User: The target is the polyketide cyclase/dehydrase/lipid transport protein from Dactylosporangium, possibly one domain of it.
Target sequence: MWGTRPEETALAFGGDAVVPGRAAYYRAVDVHAPAPVAFRRLCQLRVAPYSYDWIDNRGRRSPRALTPGVEDLATGQRWMTIFTLIAFVPGEQLTFRITRRDGRALFGDIVVTYVLRELGPRHCRLVAKLHLPEPRGLLEAATRPLLCAGDLVMMRRQLLNLAALAREDDQGQV
Starting binder, a 76-residue minibinder: SETERRVRSVTRDAREEKAKVAPGDDEGFDDLVEATFHSLKRNFPAYTDFQAFFVAAAILLAPDLEEGRRLNSILP

Predicted structure:
Amino acid sequence: MWGTRPEETALAFGGDAVVPGRAAYYRAVDVHAPAPVAFRRLCQLRVAPYSYDWIDNRGRRSPRALTPGVEDLATGQRWMTIFTLIAFVPGEQLTFRITRRDGRALFGDIVVTYVLRELGPRHCRLVAKLHLPEPRGLLEAATRPLLCAGDLVMMRRQLLNLAALAREDDQGQV
Amino acid sequence: SETERRVRSVTRDAREEKAKVAPGDDEGFDDLVEATFHSLKRNFPAYTDFQAFFVAAAILLAPDLEEGRRLNSILP
């Protein structure tokens, strides 16, 4: 539950309804910004993965500037290159499923929900729950730890980057 | 085999370097991820970038998973 608090595992995650009963893991970070500022930065996942750019963004830098229009949410949008936005609660949570063929081949049928919890006027928790694909055979079961390790490392960097950008945004307001 | 020896060599070097990275040193960990990735690409040129990255992540996290009680704040 990497940085996750026990009460955060009891939150309502949109992925729970989409793929009930799957094994899952959690990541969470503190975001030192108002909830609207943090959510706006979470929406930047629409244009880049915000993880290790040299591995998952073709060497391009994930933009530090805000991109106009990313908060205009609609199911069916492509996010983080290989995911589709399949459900959302504006200002509160986003649910994604891998739908691009190369992403599914590499990672399997991942569903991930990001939940933003306001704890104070300039403090949020960003909690991610990733539902693991069900292995279809012994090969997929044997390679599952490799998938989990890679995703844990990538998601760690992603959440840290988004939190840092949101904090910078809040600090830059007069 | 030669393949097995190369895997063990990369794994040993990466874990020795990880022991030098302080808890909470995110930059040091990020540098180690990249260094391990490049070592794998050198030793296994046929690995795709994601394959090398997944293997690097597994090498670096495996001690934590094996020693999970000591590093609960890093792993569930």
Every structure, contact and binding effect we discuss is a computer prediction; none has been measured. The first variant carries two swaps, A57K and L75F. In the starting design, binder A57 on the third helix sits against the target's A149 and V153, while L75, in the loop near the binder's C-terminus, has no steady target contact. How does it fare?

Expert: It is a much poorer predicted binder, so the starting design stays the incumbent. The model finds no trustworthy placement for the variant, leaving no new contacts to read for K57 or F75. A long, charged lysine probably suits a site lined by alanine and valine badly, but with L75F alongside, the blame can't be pinned on it.

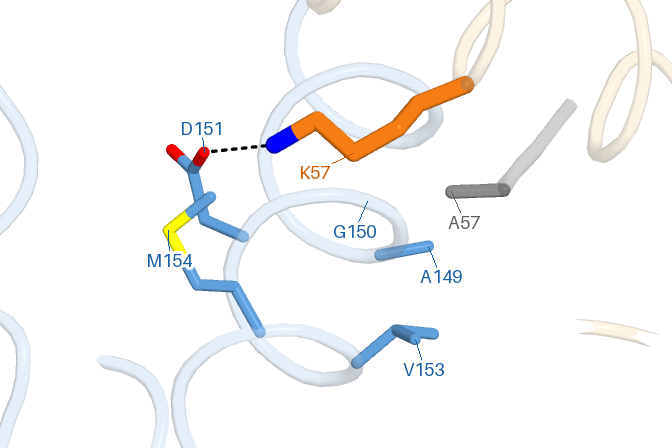
Close-up of A57K, with the old side chain in gray, the new one in orange, and target residues A149, G150, D151, V153 and M154 in blue. Dashes in these pictures mark polar contacts in a single prediction; a bond that most other predictions lack is treated as absent in the text.

User: Next, F29Y with F50L. Binder F29, on helix 2, rests on the target's V153 and R156. F50, on helix 3, is surrounded by the target's I55, D56, L106, F107 and M154. What do these swaps do?

Expert: Together they are predicted to weaken binding, and the incumbent is unchanged. Y29 keeps R156 but loses V153. L50 keeps only L106 of its five partners, and binder D26 loses its packing against R156. Leucine is smaller than phenylalanine and has no ring, which may be why so much contact goes at position 50, though the two swaps aren't separated.

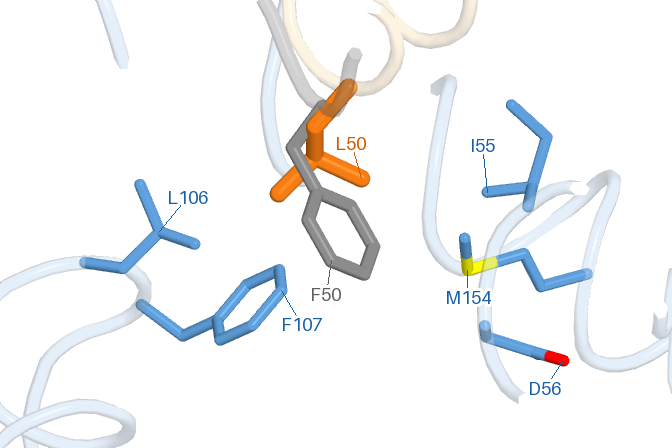
Close-up of F50L beside target residues I55, D56, L106, F107 and M154.

User: What about F29M plus L75Q? F29 still has V153 and R156 of the target beneath it, and L75 still has no steady partner.

Expert: This variant is a far poorer predicted binder, so the starting design remains the incumbent. M29 makes only a light touch on R156, and Q75 finds no steady contact. Binder F54 does pick up the target's L147. Methionine lacks the aromatic ring, and F29Y also lost V153, so reduced contact at position 29 is a plausible part of the cost. The contacts say nothing about Q75's share.

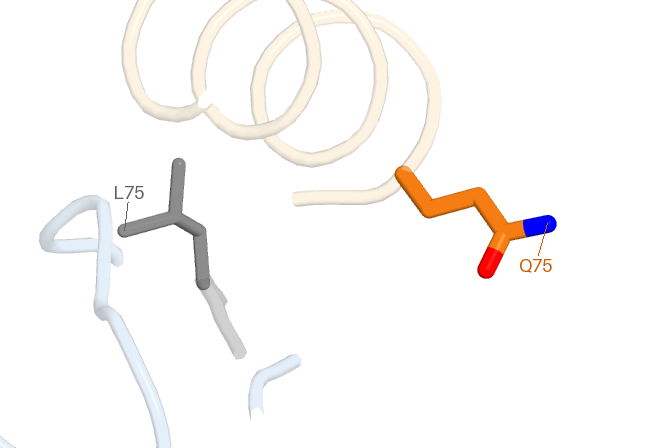
Close-up of L75Q, where no target residue is close enough to be drawn.

User: Now a single swap, V33L. Binder V33, on helix 2, lies against the target's V153. Does one more carbon matter?

Expert: It is a better predicted binder, and V33L is carried forward in the new incumbent. L33 now rests on the target's Y52 instead of V153, and the whole binder shifts. Binder L71 gains P145 and L146, and I74 gains A142, while F53 gives up G150 and V153. The larger nonpolar side chain probably covers Y52 better than valine could.

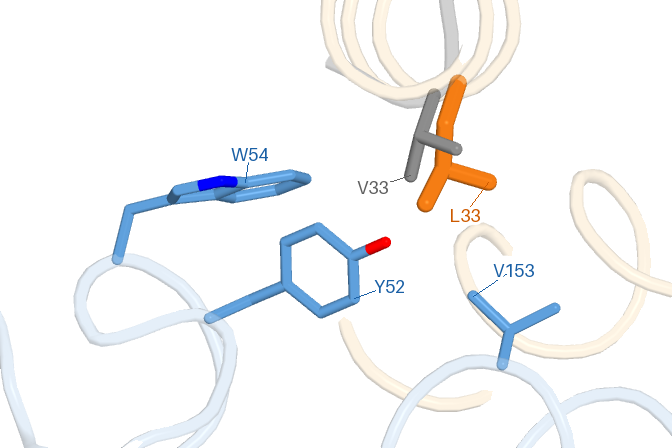
Close-up of V33L beside target residues Y52, W54 and V153.

User: On that incumbent, try D49L and F53K. Binder D49, on helix 3, only grazes the target's I55. F53, on the same helix, sits among Y52, W54, I55 and M154.

Expert: Binding is predicted to weaken greatly, and the V33L design stays the incumbent. No reliable placement emerges, so the new contacts of L49 and K53 can't be described. Putting a charged lysine where an aromatic ring met mostly nonpolar and aromatic residues is a likely problem, but D49L may contribute too.

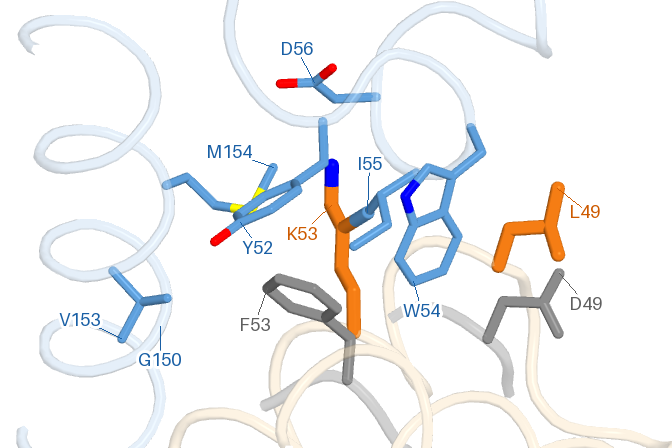
Close-up of F53K and D49L beside target residues Y52, W54, I55, D56, G150, V153 and M154.

User: A milder change at the same place, then: F53L, paired with E34L. Binder E34, on helix 2, lies against the target's W54, and F53 has the four partners just named.

Expert: Even so, it is a much poorer predicted binder, and the incumbent holds. L34 keeps W54, but L53 keeps only I55 and M154, losing Y52 and W54. The binder shifts: I74 loses A142 and T143, while F29 gains R156, L33 gains V153, and D26 makes a backbone hydrogen bond to R156. Leucine's smaller, non-aromatic side chain may be a poor stand-in for F53, though E34L shares the result.

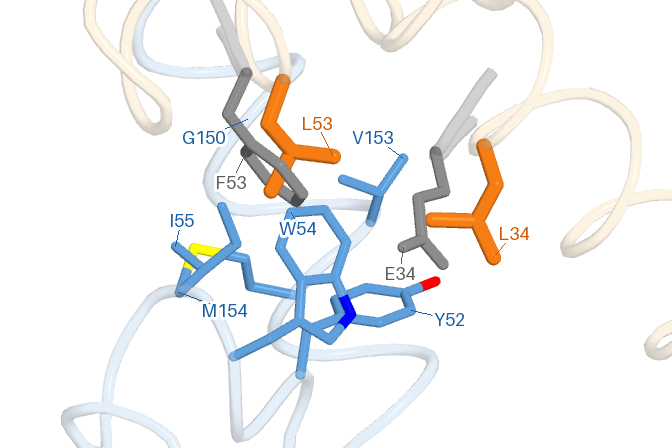
Close-up of F53L and E34L beside target residues Y52, W54, I55, G150, V153 and M154.

User: Suppose the variant has E34A and A57S instead. E34 touches the target's W54, and A57 touches A149 and V153.

Expert: That is a poorer predicted binder, so nothing is carried forward. A34 has no steady contact, while S57 keeps both of its partners. The pose moves again: F53 gains V153, but L71 loses P145 and L146, and I74 loses A142. Alanine is probably too short to cover W54, though serine's added polarity at position 57 can't be ruled out as a cause.

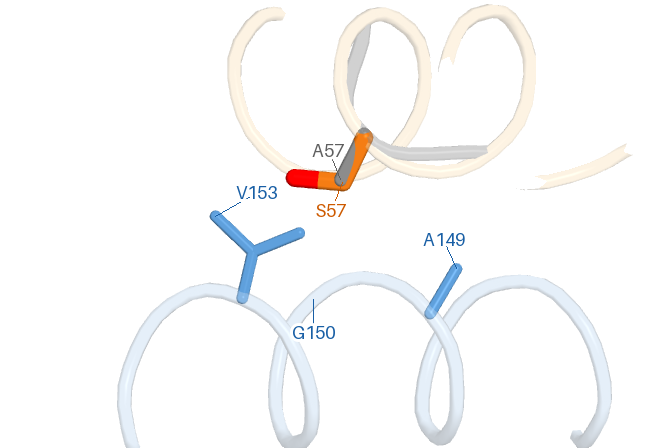
Close-up of A57S beside target residues A149, G150 and V153.

User: Next come K18M and F54N. Binder K18, on helix 1, has no steady target contact. F54, on helix 3, rests on the target's L106, F107, L146 and G150. Can that ring be given up?

Expert: The pair is predicted to strengthen binding, so both swaps join V33L in the new incumbent. The contacts don't explain why. M18 still touches nothing steadily, and N54 keeps only L146. F53 regains G150, but L61 loses A149 and L71 loses P145. Neither swap can be given the credit alone.

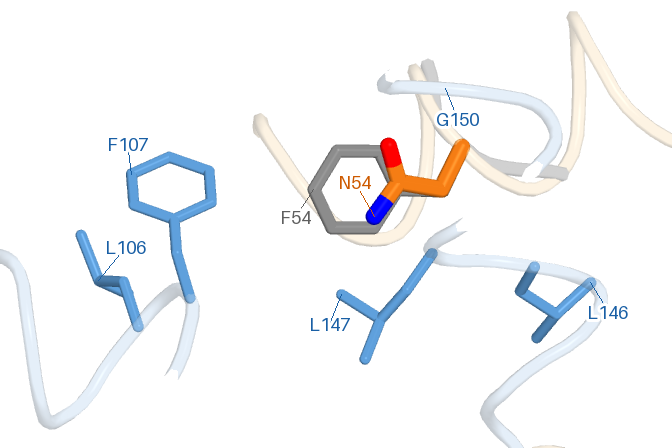
Close-up of F54N beside target residues L106, F107, L146, L147 and G150.

User: From there, N54K with L61F. N54 sits on the target's L146, and binder L61, also on helix 3, brushes V153.

Expert: This is a poorer predicted binder, and the incumbent stays. K54 still lies on L146, and F61 makes a fuller contact with V153, but I74 loses L146. Lysine's charge may sit less comfortably beside nonpolar L146, yet the contacts alone don't settle which swap does the harm.

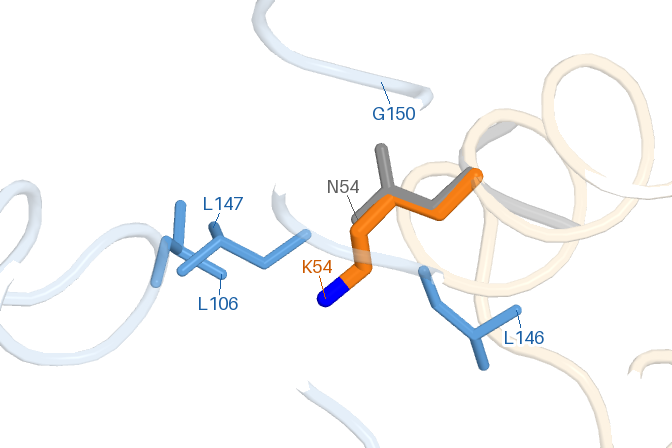
Close-up of N54K beside target residues L106, L146, L147 and G150.

User: What if position 54 gets its phenylalanine back, N54F, along with L65E? N54 has L146, and binder L65, on helix 4, has no steady target contact.

Expert: Predicted binding is essentially unchanged, so the incumbent is kept. F54 now reaches the target's F107, L146 and G150, E65 remains without a steady contact, and F53 loses G150. The ring's extra contact may be offset elsewhere. Since L65E came too, this doesn't show that asparagine and phenylalanine are equal at 54, but it does leave asparagine's advantage unproven.

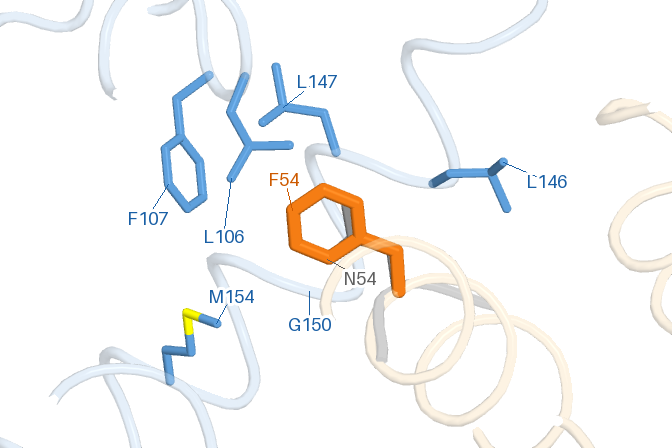
Close-up of N54F beside target residues L106, F107, L146, L147, G150 and M154.

User: Now I74F alone. Binder I74, on helix 4, contacts the target's T143 and L146. Would a ring cover more?

Expert: No, the prediction is for much weaker binding, and the incumbent stands. F74 ends up against the target's T9 instead, and the binder shifts. L71 and L75 both lose L146, although F53 gains V153. The bulkier ring probably doesn't fit where isoleucine did.

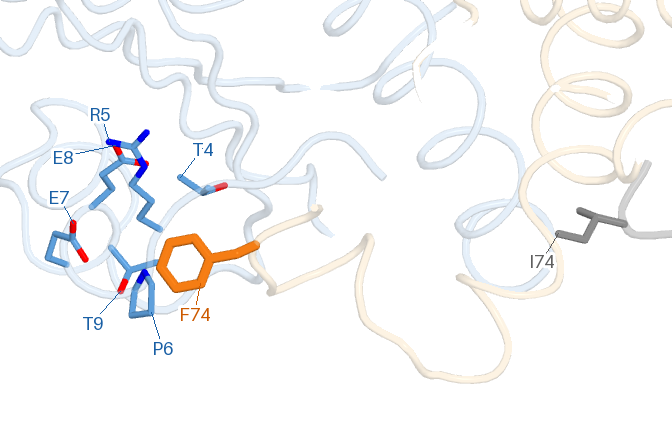
Close-up of I74F beside target residues T4, R5, P6, E7, E8 and T9.

User: Consider N54V and L71I. N54 and L71, the latter on helix 4, both rest on the target's L146.

Expert: The variant is a far poorer predicted binder and is dropped. V54 holds L146 and adds G150, but I71 has no steady contact. With the pose shifted, V55 loses L146, F53 loses G150, and F50 trades I55 for L147. L61 gains A149 and L152. Losing L71's contact is a plausible cause; the swaps aren't separated, so that stays a guess.

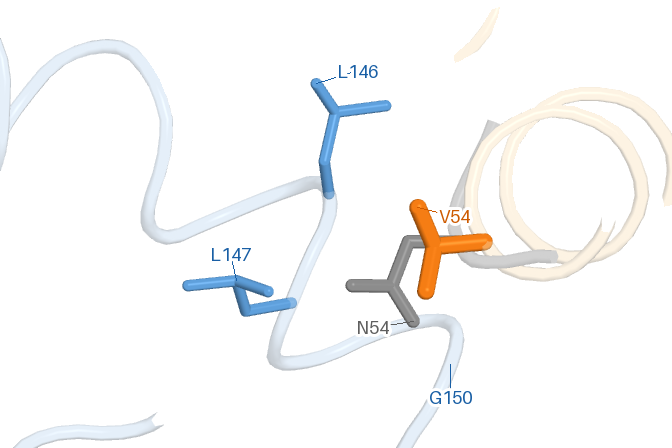
Close-up of N54V beside target residues L146, L147 and G150.

User: And V55A by itself? Binder V55, on helix 3, also leans on the target's L146.

Expert: That one small trim is predicted to weaken binding greatly, so V55 stays. A55 has only a faint contact with L146. The binder moves, L71 loses L146, and I74 loses both T143 and L146, while L65 gains W2. Alanine's smaller side chain probably leaves L146 too little to rest on.

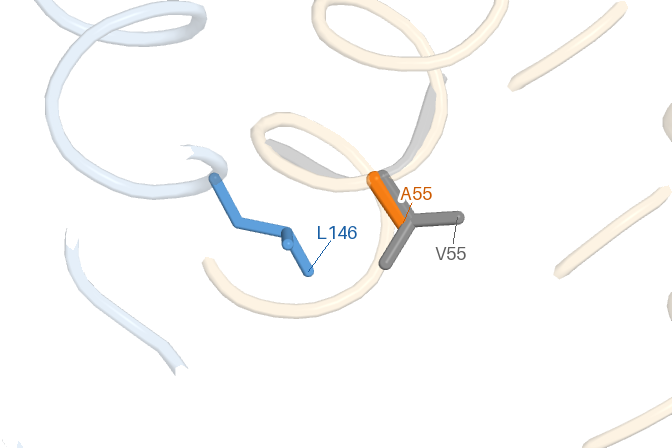
Close-up of V55A beside target residue L146.

User: Back to position 57, this time alone: A57Y. A57 still sits against the target's A149 and V153.

Expert: It is a much poorer predicted binder, and the incumbent is unchanged. The model can't place it reliably, so Y57 has no contacts to report. Tyrosine is far bulkier than alanine, and there is probably no room for it here. This time no second swap clouds the result.

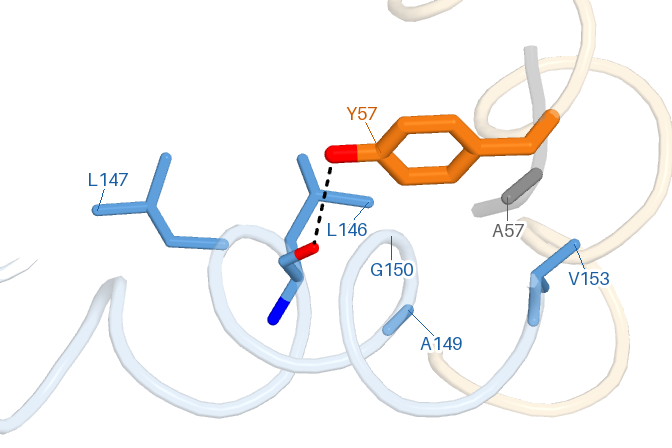
Close-up of A57Y beside target residues L146, L147, A149, G150 and V153.

User: And L33G, at the position where leucine rests on the target's Y52?

Expert: Binding is predicted to weaken sharply, so L33 is kept. No dependable placement comes out, and no contacts can be given for G33. Glycine has no side chain to cover Y52, which is the likely loss.

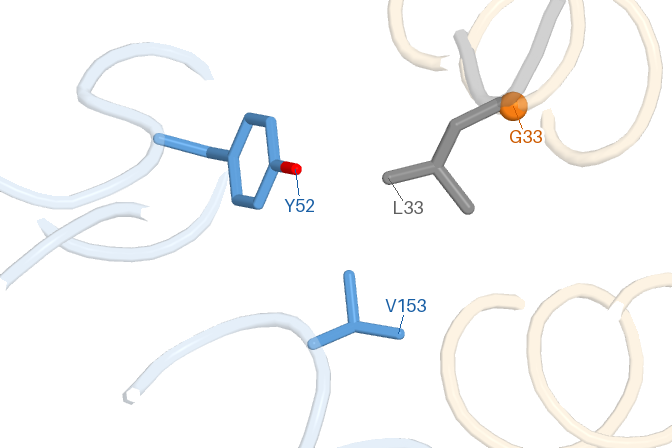
Close-up of L33G beside target residues Y52 and V153.

User: So which design comes out best overall?

Expert: The incumbent with K18M, V33L and F54N, which is a far better predicted binder than the starting design.
Best design: SETERRVRSVTRDAREEMAKVAPGDDEGFDDLLEATFHSLKRNFPAYTDFQAFNVAAAILLAPDLEEGRRLNSILP

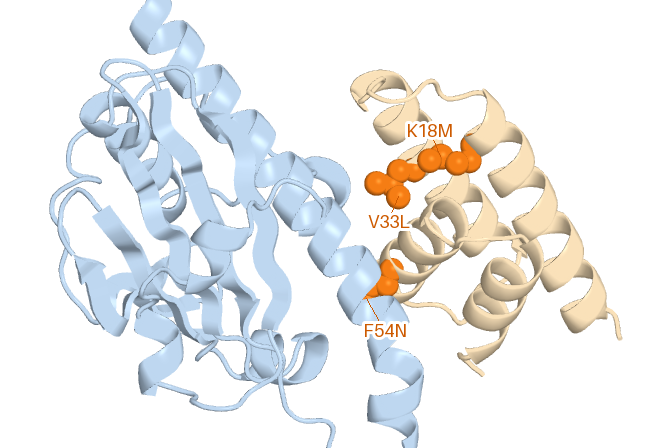
The whole final complex, with the target in pale blue, the binder in pale orange, and the side chains that differ from the start as orange spheres.

User: What does this target want from a binder?

Expert: The predictions favor a nonpolar, partly aromatic face with acids at its edge. On helix 2, position 33 wants a leucine over the target's Y52: valine is predicted to be poorer and glycine much poorer, each tested alone. F29 is best left as phenylalanine, since both replacements came with poorer predictions, though always beside another swap. E34 lies on W54, and its two replacements also fared worse in company.

On helix 3, F50 and F53 fill the area around Y52, W54, I55, L106, F107 and M154. Their replacements all did worse, again in pairs, so keeping the rings is the cautious choice. Position 57 needs something small: tyrosine alone is predicted to be very damaging, lysine did badly in a pair, and even serine came with a loss. V55 should keep its bulk against L146.

On helix 4, I74 should not become phenylalanine, and L71 is best kept, with less certainty. Position 54 is the open question, because asparagine arrived with K18M and restoring phenylalanine beside L65E changed little.

The acids D26 and D30 form salt bridges with the target's R156 and R157, respectively, and D30 also hydrogen-bonds to Y52. F37 rests on W54 and I55. None of these three was varied, so their value is inferred from contacts alone. What to avoid is bulk at 57 and 74, trimming at 33 and 55, and, more tentatively, lysine at 53 or 57.